Variants of a minibinder against Lmo2690

The target is the bacterial protein Lmo2690, and the sequence used here may represent a single domain of it.

Target sequence: MITNESIMDATLCMMAKHGIKGSTTRQLAEAAGINEATIFKKFKSKDNLIHMTLEVQFESMKAEINQFFDKDFESAKVFLRQASQFISDIYEKYRDFMVISVREMGSKDMEFIDPSIVEYLYERVNEKVKEMVPSKNSAQEADAISLILNSVILLIMVEKVRDDIYKRPPTITTTADSLADVLLKLLK

Starting binder, 92 residues: SEFDYKRDDLVLDFLKAMFAMALIALALFAFGVSEETIRKLYDAVLEYHLEKMKEYVSEDRRERIKKIWEKRKRRAFDFIRRNPDSLRLKFN

Predicted starting complex, target first:
Amino acid sequence: MITNESIMDATLCMMAKHGIKGSTTRQLAEAAGINEATIFKKFKSKDNLIHMTLEVQFESMKAEINQFFDKDFESAKVFLRQASQFISDIYEKYRDFMVISVREMGSKDMEFIDPSIVEYLYERVNEKVKEMVPSKNSAQEADAISLILNSVILLIMVEKVRDDIYKRPPTITTTADSLADVLLKLLK
Amino acid sequence: SEFDYKRDDLVLDFLKAMFAMALIALALFAFGVSEETIRKLYDAVLEYHLEKMKEYVSEDRRERIKKIWEKRKRRAFDFIRRNPDSLRLKFN
Repeated sequence: MITNESIMDATLCMMAKHGIKGSTTRQLAEAAGINEATIFKKFKSKDNLIHMTLEVQFESMKAEINQFFDKDFESAKVFLRQASQFISDIYEKYRDFMVISVREMGSKDMEFIDPSIVEYLYERVNEKVKEMVPSKNSAQEADAISLILNSVILLIMVEKVRDDIYKRPPTITTTADSLADVLLKLLK
Repeated sequence: SEFDYKRDDLVLDFLKAMFAMALIALALFAFGVSEETIRKLYDAVLEYHLEKMKEYVSEDRRERIKKIWEKRKRRAFDFIRRNPDSLRLKFN
């Protein structure tokens, strides 16, 4: 039995390959292993299938980001190490959605996602860094660490997206771990 | 298509520049560059990229992209203004 989730997974894959509006209803049905009538029965339109596919991905990824950042961490060191691994893992899990989100930034079809997943991640990293860095002489240090960490994470994500679009091996293989190591040195 | 690849490259180049500008602004401010000069650089980089995208990215999309840029620019200057003395490198 073909589920709504299976149809949306196929739709997401096609959107990552061809753009949000790059596939016909027939092409989406073929990718999902169903006929066009099933799409109209379950989702009413191609546009609604696309919208729901993006919305489910956004809400699912946001929930995982929340689960990670809502945790208490033993130390800033533990946080930075676990955050490095989390960023790698969540990119791999939501690869197609990340490709769409970066590549289609500013498109009308992404407008209902507010804030974007990239902005949402930025905000959660910023909040947690400010919470975890001791406040005395370090308030300005926490601001600087947050700015640096967020900027480098986002630059890494752009390169991962470019690698995925061009279907090439990773350009950056150890950067999240190297970033955590550098930031830990700054916290000394 | 070739058009689609070129559009995607221009958008990705813009995003890379946008994320790098926060680091560049921080460094320039730390070395004593005025807020006014840093703001002019932000504006010049934006204008350069909007012009490159003009033939490949719709006006409506470029306006939404510009709003994203302005939000990040505002954040960078809010950060600098919160931390003016602690960010400056001091020379003996």

The site is mostly helical. Target residues Leu147, Ile148, Leu154, Leu155 and Val158 form a nonpolar strip around Ser151, with Met105 and Tyr122 nearby. Its charged residues include Arg103, Glu111, Glu119, Glu123, Asp143, Glu159 and Arg162, and a short loop runs from Met105 to Ser107. The binder meets this surface with helices 1 and 3.

All structures and outcomes here are computed rather than measured, each effect coming from a comparison of predicted interfaces. Every design is made from the best design so far and compared with it, and mutations carry forward only where stated.

1. The first design changes binder asparagine 83 to histidine. Asn83 sits in a loop, resting against target Gln140 and hydrogen bonding to Asp143. Predicted binding is unchanged. His83 keeps both interactions and also lies against Asp143, suggesting that either polar side chain can serve here.

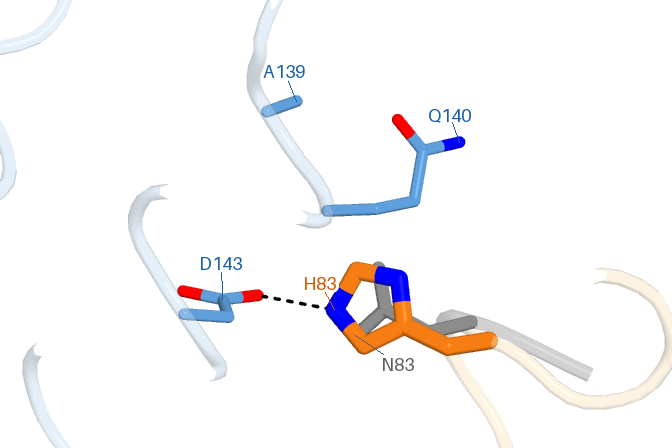
Asparagine 83 to histidine, with the old side chain in gray, the new one in orange, and target Ala139, Gln140 and Asp143 in blue. These views use one predicted model apiece and draw its polar contacts as dashes; only those that persist from model to model count as bonds in the text.

2. In binder helix 3, the mutation is arginine 64 to aspartate. Arg64 hydrogen bonds to the backbone of target Gly106 and lies along Gly106, Lys108 and Glu111. The design ranks lower. Asp64 still touches Gly106, and binder Asp60 now meets target Lys108, but the hydrogen bond is gone. That loss, together with a negative charge placed near Glu111, probably accounts for the drop.

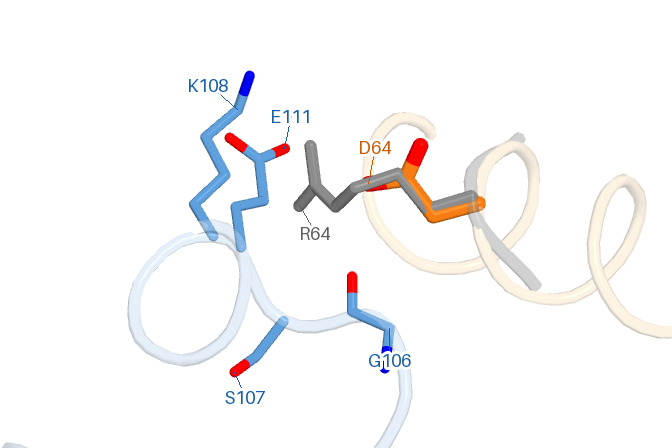
Arginine 64 to aspartate, with target Gly106, Ser107, Lys108 and Glu111.

3. The mutation glutamate 55 to proline falls in a binder loop that makes no lasting contact with the target at this position. It is predicted to be tolerated, with no gain. Pro55 also stays clear of the target, while elsewhere binder Asp9 settles against target Tyr166. The loop apparently accepts proline's restricted backbone.

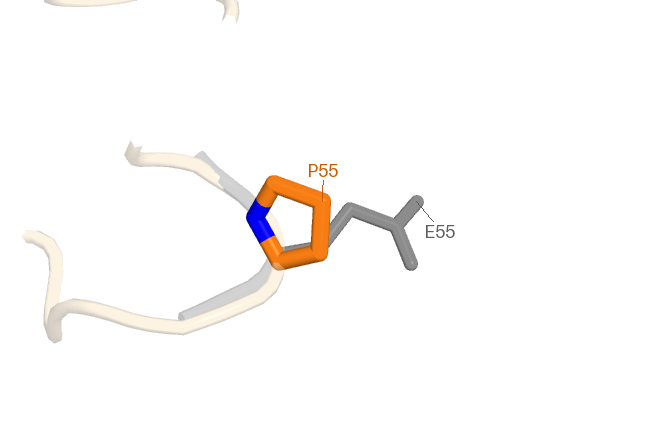
Glutamate 55 to proline, with no target residue near enough to be drawn.

4. In binder helix 1, this design changes aspartate 9 to glutamate. Asp9 forms a salt bridge with target Arg162 and a hydrogen bond with Tyr166. The design is predicted to bind better and becomes the best design so far. Glu9 gives up the salt bridge, and both it and binder Tyr5 make backbone hydrogen bonds with Tyr166. Binder Arg75 also loses its salt bridge to target Glu123. The longer side chain may let this end of the helix sit more comfortably, though the contacts do not clearly explain the gain.

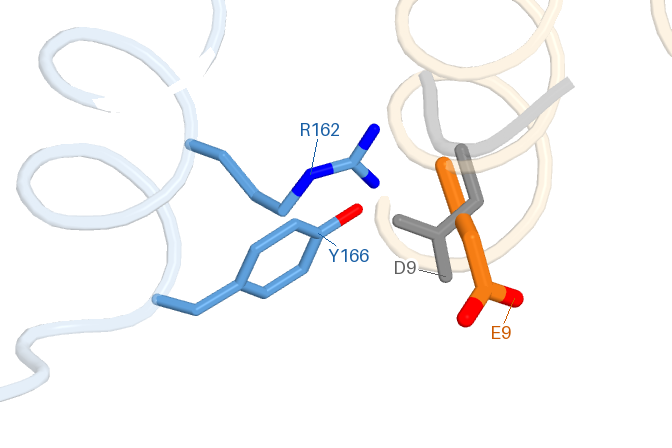
Aspartate 9 to glutamate, beside target Arg162 and Tyr166.

5. Two binder mutations come together: aspartate 13 to tyrosine and arginine 61 to lysine. Asp13, in helix 1, pairs with target Arg162. Arg61, in helix 3, hydrogen bonds to the backbone of target Arg103 and Met105 and touches Glu104, Gly106 and Ser107. Predicted binding is reduced. Tyr13 finds no stable partner, and Lys61 trades the backbone bonds for a salt bridge with Glu104, while binder Lys16 gains contact with target Val158. Losing either the aspartate's charge or the arginine's branched hydrogen-bonding group could be responsible.

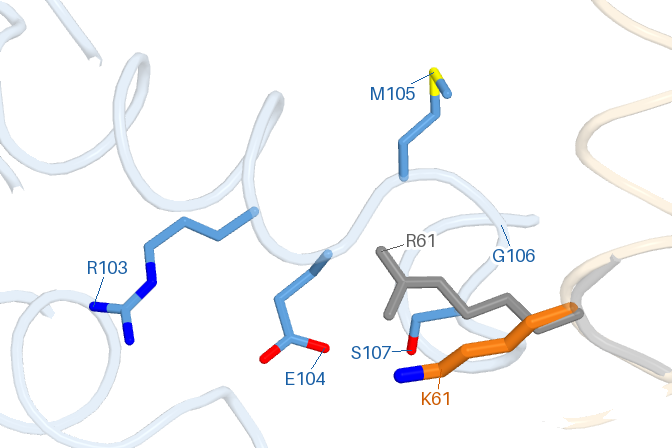
Arginine 61 to lysine, with the target stretch from Arg103 to Ser107.

6. The next mutation is alanine 22 to glutamine, in binder helix 1, where Ala22 only grazes target Leu147 and Ser151. The design ranks about level with the best design so far. Gln22 rests on Leu147 and hydrogen bonds to Ser151, and binder Leu26 reaches target Ile148. The cost of taking an amide out of water may cancel the value of these contacts.

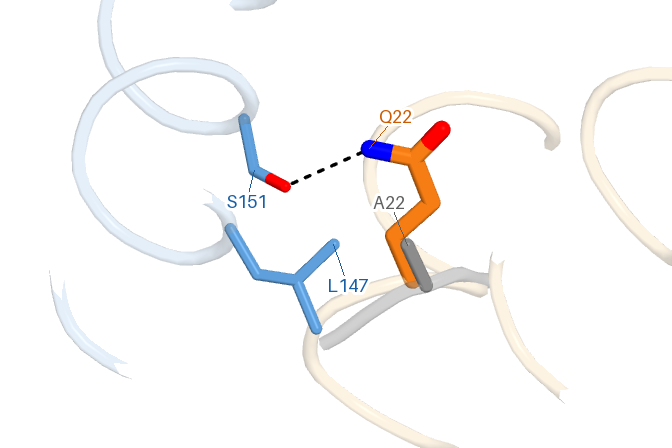
Alanine 22 to glutamine, next to target Leu147 and Ser151.

7. This design changes arginine 72 to tyrosine in binder helix 3, where Arg72 makes a salt bridge with target Glu119. By the model, it is more likely to bind, and Tyr72 is carried forward. The tyrosine hydrogen bonds to Glu119 and fits against Glu119, Tyr122 and Leu154. Nearby packing shifts, with binder Leu26 moving from target Leu147 to Ile148 and binder Ala20 meeting target Leu155. An aromatic ring with a polar tip plausibly suits this boundary between acidic and nonpolar surface.

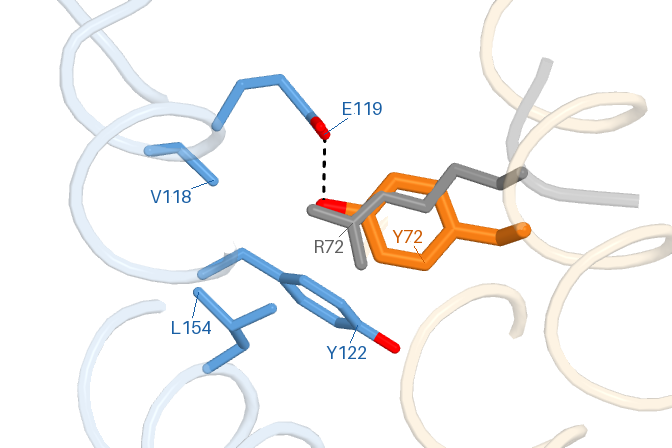
Arginine 72 to tyrosine, among target Val118, Glu119, Tyr122 and Leu154.

8. In a binder loop, the mutation is serine 86 to leucine. In the best design so far, Ser86 hydrogen bonds to target Gln140. The change leaves predicted binding about where it was. Leu86 has no persistent contact with the target, so the serine's hydrogen bond seems to contribute little.

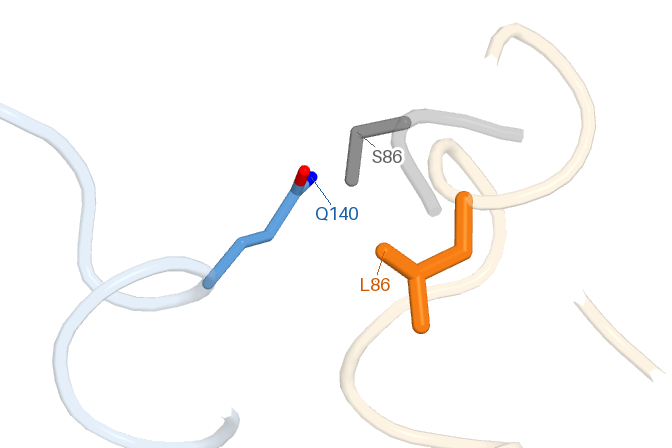
Serine 86 to leucine, with target Gln140.

9. This design combines phenylalanine 19 to tyrosine in binder helix 1 with arginine 82 to asparagine in helix 3. Phe19 lies on target Leu154, Leu155 and Val158, while Arg82 pairs with Asp143 but sits near the like charge of Lys130. The pair is predicted to be tolerated, without benefit. Tyr19 keeps the ring's contacts, Asn82 only brushes target Gln140, and binder Tyr72 switches its hydrogen bond from target Glu119 to Ser151. Removing an attraction and a repulsion together may be roughly neutral, although the two mutations could also offset each other.

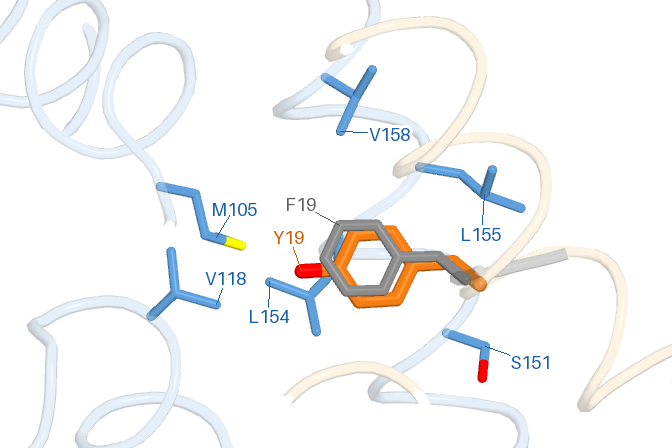
Phenylalanine 19 to tyrosine, with target Met105, Val118, Ser151, Leu154, Leu155 and Val158.

10. Binder helix 3 takes the mutation arginine 75 to valine. At this stage Arg75 forms salt bridges with target Glu119 and Glu123 and leans on Tyr122. The design is predicted to bind worse. Val75 scarcely reaches Tyr122, and binder Tyr72 loses its hold on Glu119. A short, uncharged side chain appears poorly matched to this acidic patch.

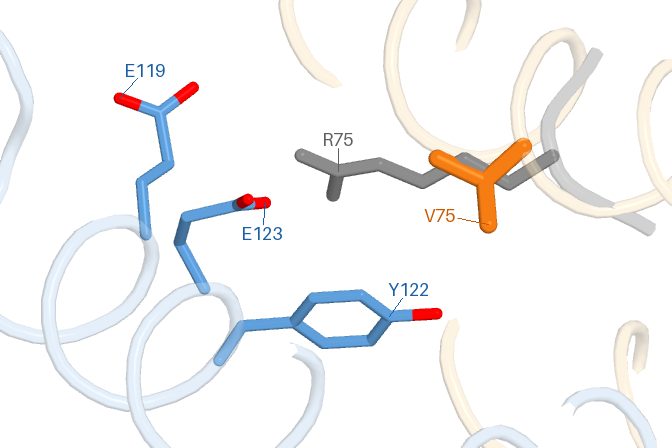
Arginine 75 to valine, with target Glu119, Tyr122 and Glu123.

11. Two mutations fall in binder helix 3: alanine 76 to valine and phenylalanine 79 to valine. Ala76 has no consistent target contact, whereas Phe79 covers target Asp143, Ala144 and Leu147. The design ranks higher, and both valines are kept. Val76 reaches Leu147, and Val79 retains the partners of the larger ring. Binder Leu26 and Tyr72 also close on Leu147, although Ala22 leaves it. Redistributing bulk may give a better fit around that leucine, but neither mutation can be credited alone.

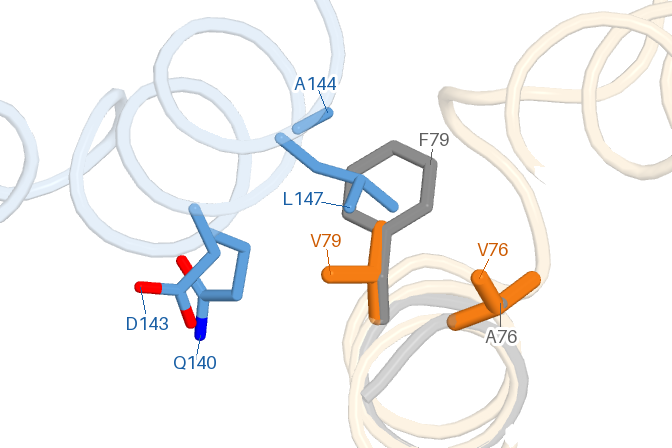
Alanine 76 to valine and phenylalanine 79 to valine, with target Gln140, Asp143, Ala144 and Leu147.

12. The binder mutations here are tyrosine 5 to arginine and tyrosine 72 to phenylalanine. Tyr5, in helix 1, touches target Tyr166 and makes a backbone hydrogen bond with it. Tyr72 now lies against target Tyr122 and Leu147 and hydrogen bonds to Ser151. Predicted binding is sharply reduced. Arg5 preserves the interactions with Tyr166, but Phe72 keeps only Tyr122, and binder Leu12 loses target Val161. The missing hydroxyl at position 72 is a likely cause, though this design alone cannot separate the mutations.

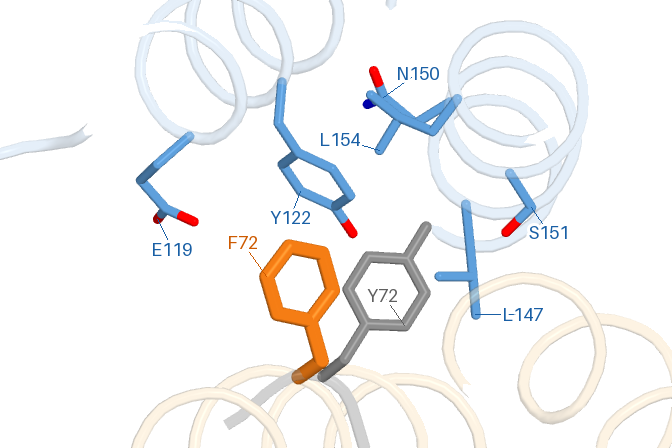
Tyrosine 72 to phenylalanine, with target Glu119, Tyr122, Leu147, Asn150, Ser151 and Leu154.

13. This design makes the mutation tyrosine 5 to arginine by itself, at the binder position that rests on target Tyr166. It ranks about the same as the best design so far, which keeps Tyr5. Arg5 again holds the packing and the backbone hydrogen bond, and binder Leu12 again loses target Val161. The large drop in design 12 therefore points to Phe72, probably because it cannot hydrogen bond to target Ser151 and no longer meets Leu147.

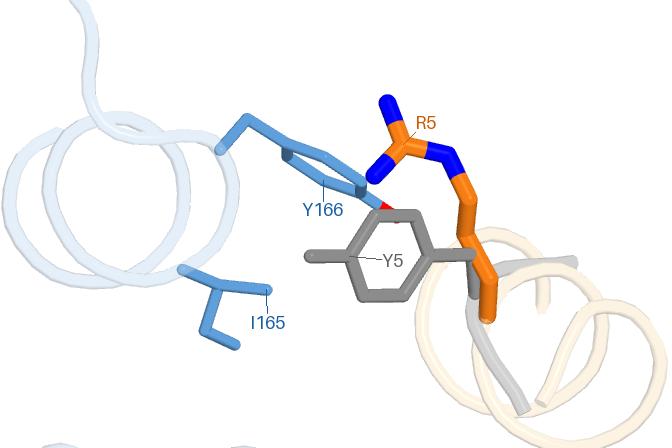
Tyrosine 5 to arginine, beside target Ile165 and Tyr166.

14. The binder receives glutamate 9 to aspartate together with valine 76 to arginine. Glu9 has a backbone hydrogen bond with target Tyr166, and Val76 sits on Leu147. The combination is predicted to be severely damaging. Asp9 recovers its salt bridge with target Arg162. Arg76 lies across target Tyr122 and Leu147, and binder Tyr72 loses contact with both, while binder Arg64 loses a salt bridge to target Glu111. The long arginine may crowd the tyrosine out. However, design 4 favors glutamate over aspartate at position 9, so both mutations may contribute.

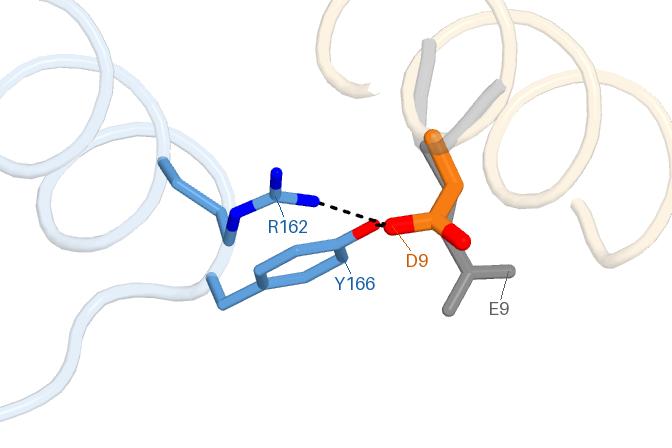
Glutamate 9 to aspartate, beside target Arg162 and Tyr166.

15. In binder helix 1, the mutation is phenylalanine 14 to methionine. Phe14 makes no sustained contact with the target. By the model, the design is about as likely to bind as before. Met14 also stays out of the interface, which probably explains why this exchange of nonpolar side chains matters little.

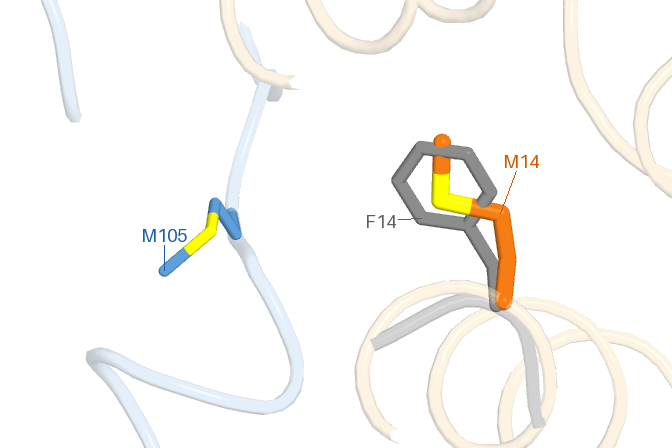
Phenylalanine 14 to methionine, with target Met105.

16. This design changes leucine 15 to proline in binder helix 1, where Leu15 touches target Met105. Predicted binding is essentially unchanged. Pro15 meets Met105 and Val158, and binder Leu12 shifts from target Val161 to Ile165. Binder Lys16 approaches the like-charged target Arg162, and binder Tyr5 and Glu9 lose their backbone bonds with Tyr166. Proline usually strains a helix, and these contacts do not explain why it is tolerated.

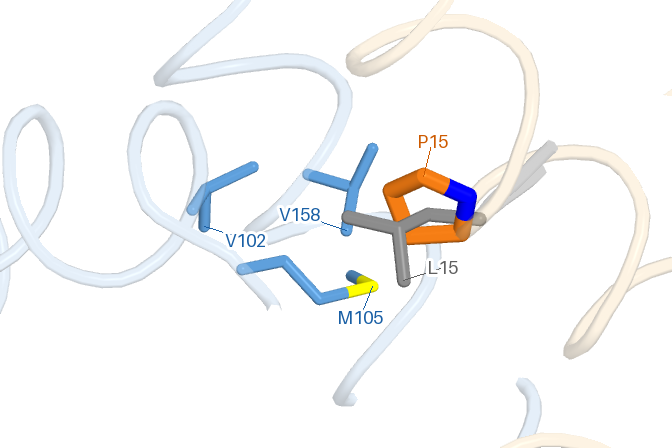
Leucine 15 to proline, with target Val102, Met105 and Val158.

The best design overall is design 11, which carries aspartate 9 to glutamate, arginine 72 to tyrosine, alanine 76 to valine and phenylalanine 79 to valine. It ranks far higher than the starting binder, and its interface is predicted with confidence.

Final binder: SEFDYKRDELVLDFLKAMFAMALIALALFAFGVSEETIRKLYDAVLEYHLEKMKEYVSEDRRERIKKIWEKYKRRVFDVIRRNPDSLRLKFN

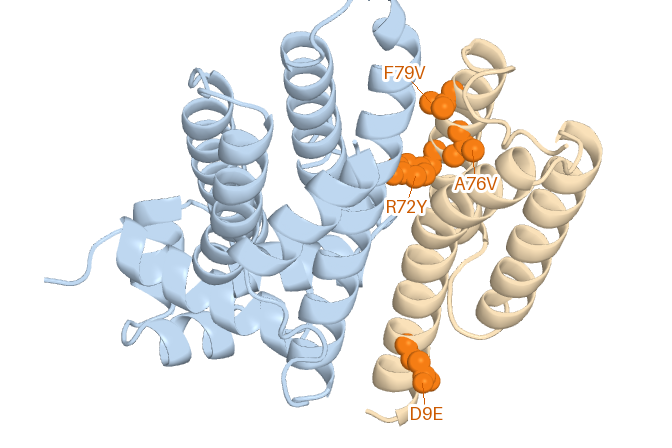
The final complex, with the target in pale blue, the binder in pale orange, and side chains that differ from the start as orange spheres.

Against this target, the predictions favor a binder that covers the nonpolar strip and supplies polar partners around it. On binder helix 1, Leu12, Phe19, Leu23 and Leu26 provide the covering, while Asp8, Asp13 and Lys16 pair with target Arg103, Arg162 and Glu159, respectively. These roles rest mainly on modelled contacts, since none of those positions is changed alone. Glutamate is preferred to aspartate at binder position 9.

On binder helix 3, the predictions favor tyrosine at 72, with its ring against target Tyr122 and Leu147 and its hydroxyl available to Ser151. Compact nonpolar residues at binder positions 76 and 79 are favored as a pair. Arginine suits 64 and 75, where it reaches the target's loop backbone and glutamates, and possibly 61 as well. Binder positions 5, 14, 15, 22, 55, 83 and 86 accept the substitutions tried, with no predicted gain. The predictions argue against an acid at 64, a short nonpolar residue at 75 and phenylalanine at 72. Less certainly, because they appear only in combinations, they also disfavor arginine at 76, tyrosine at 13 and lysine at 61.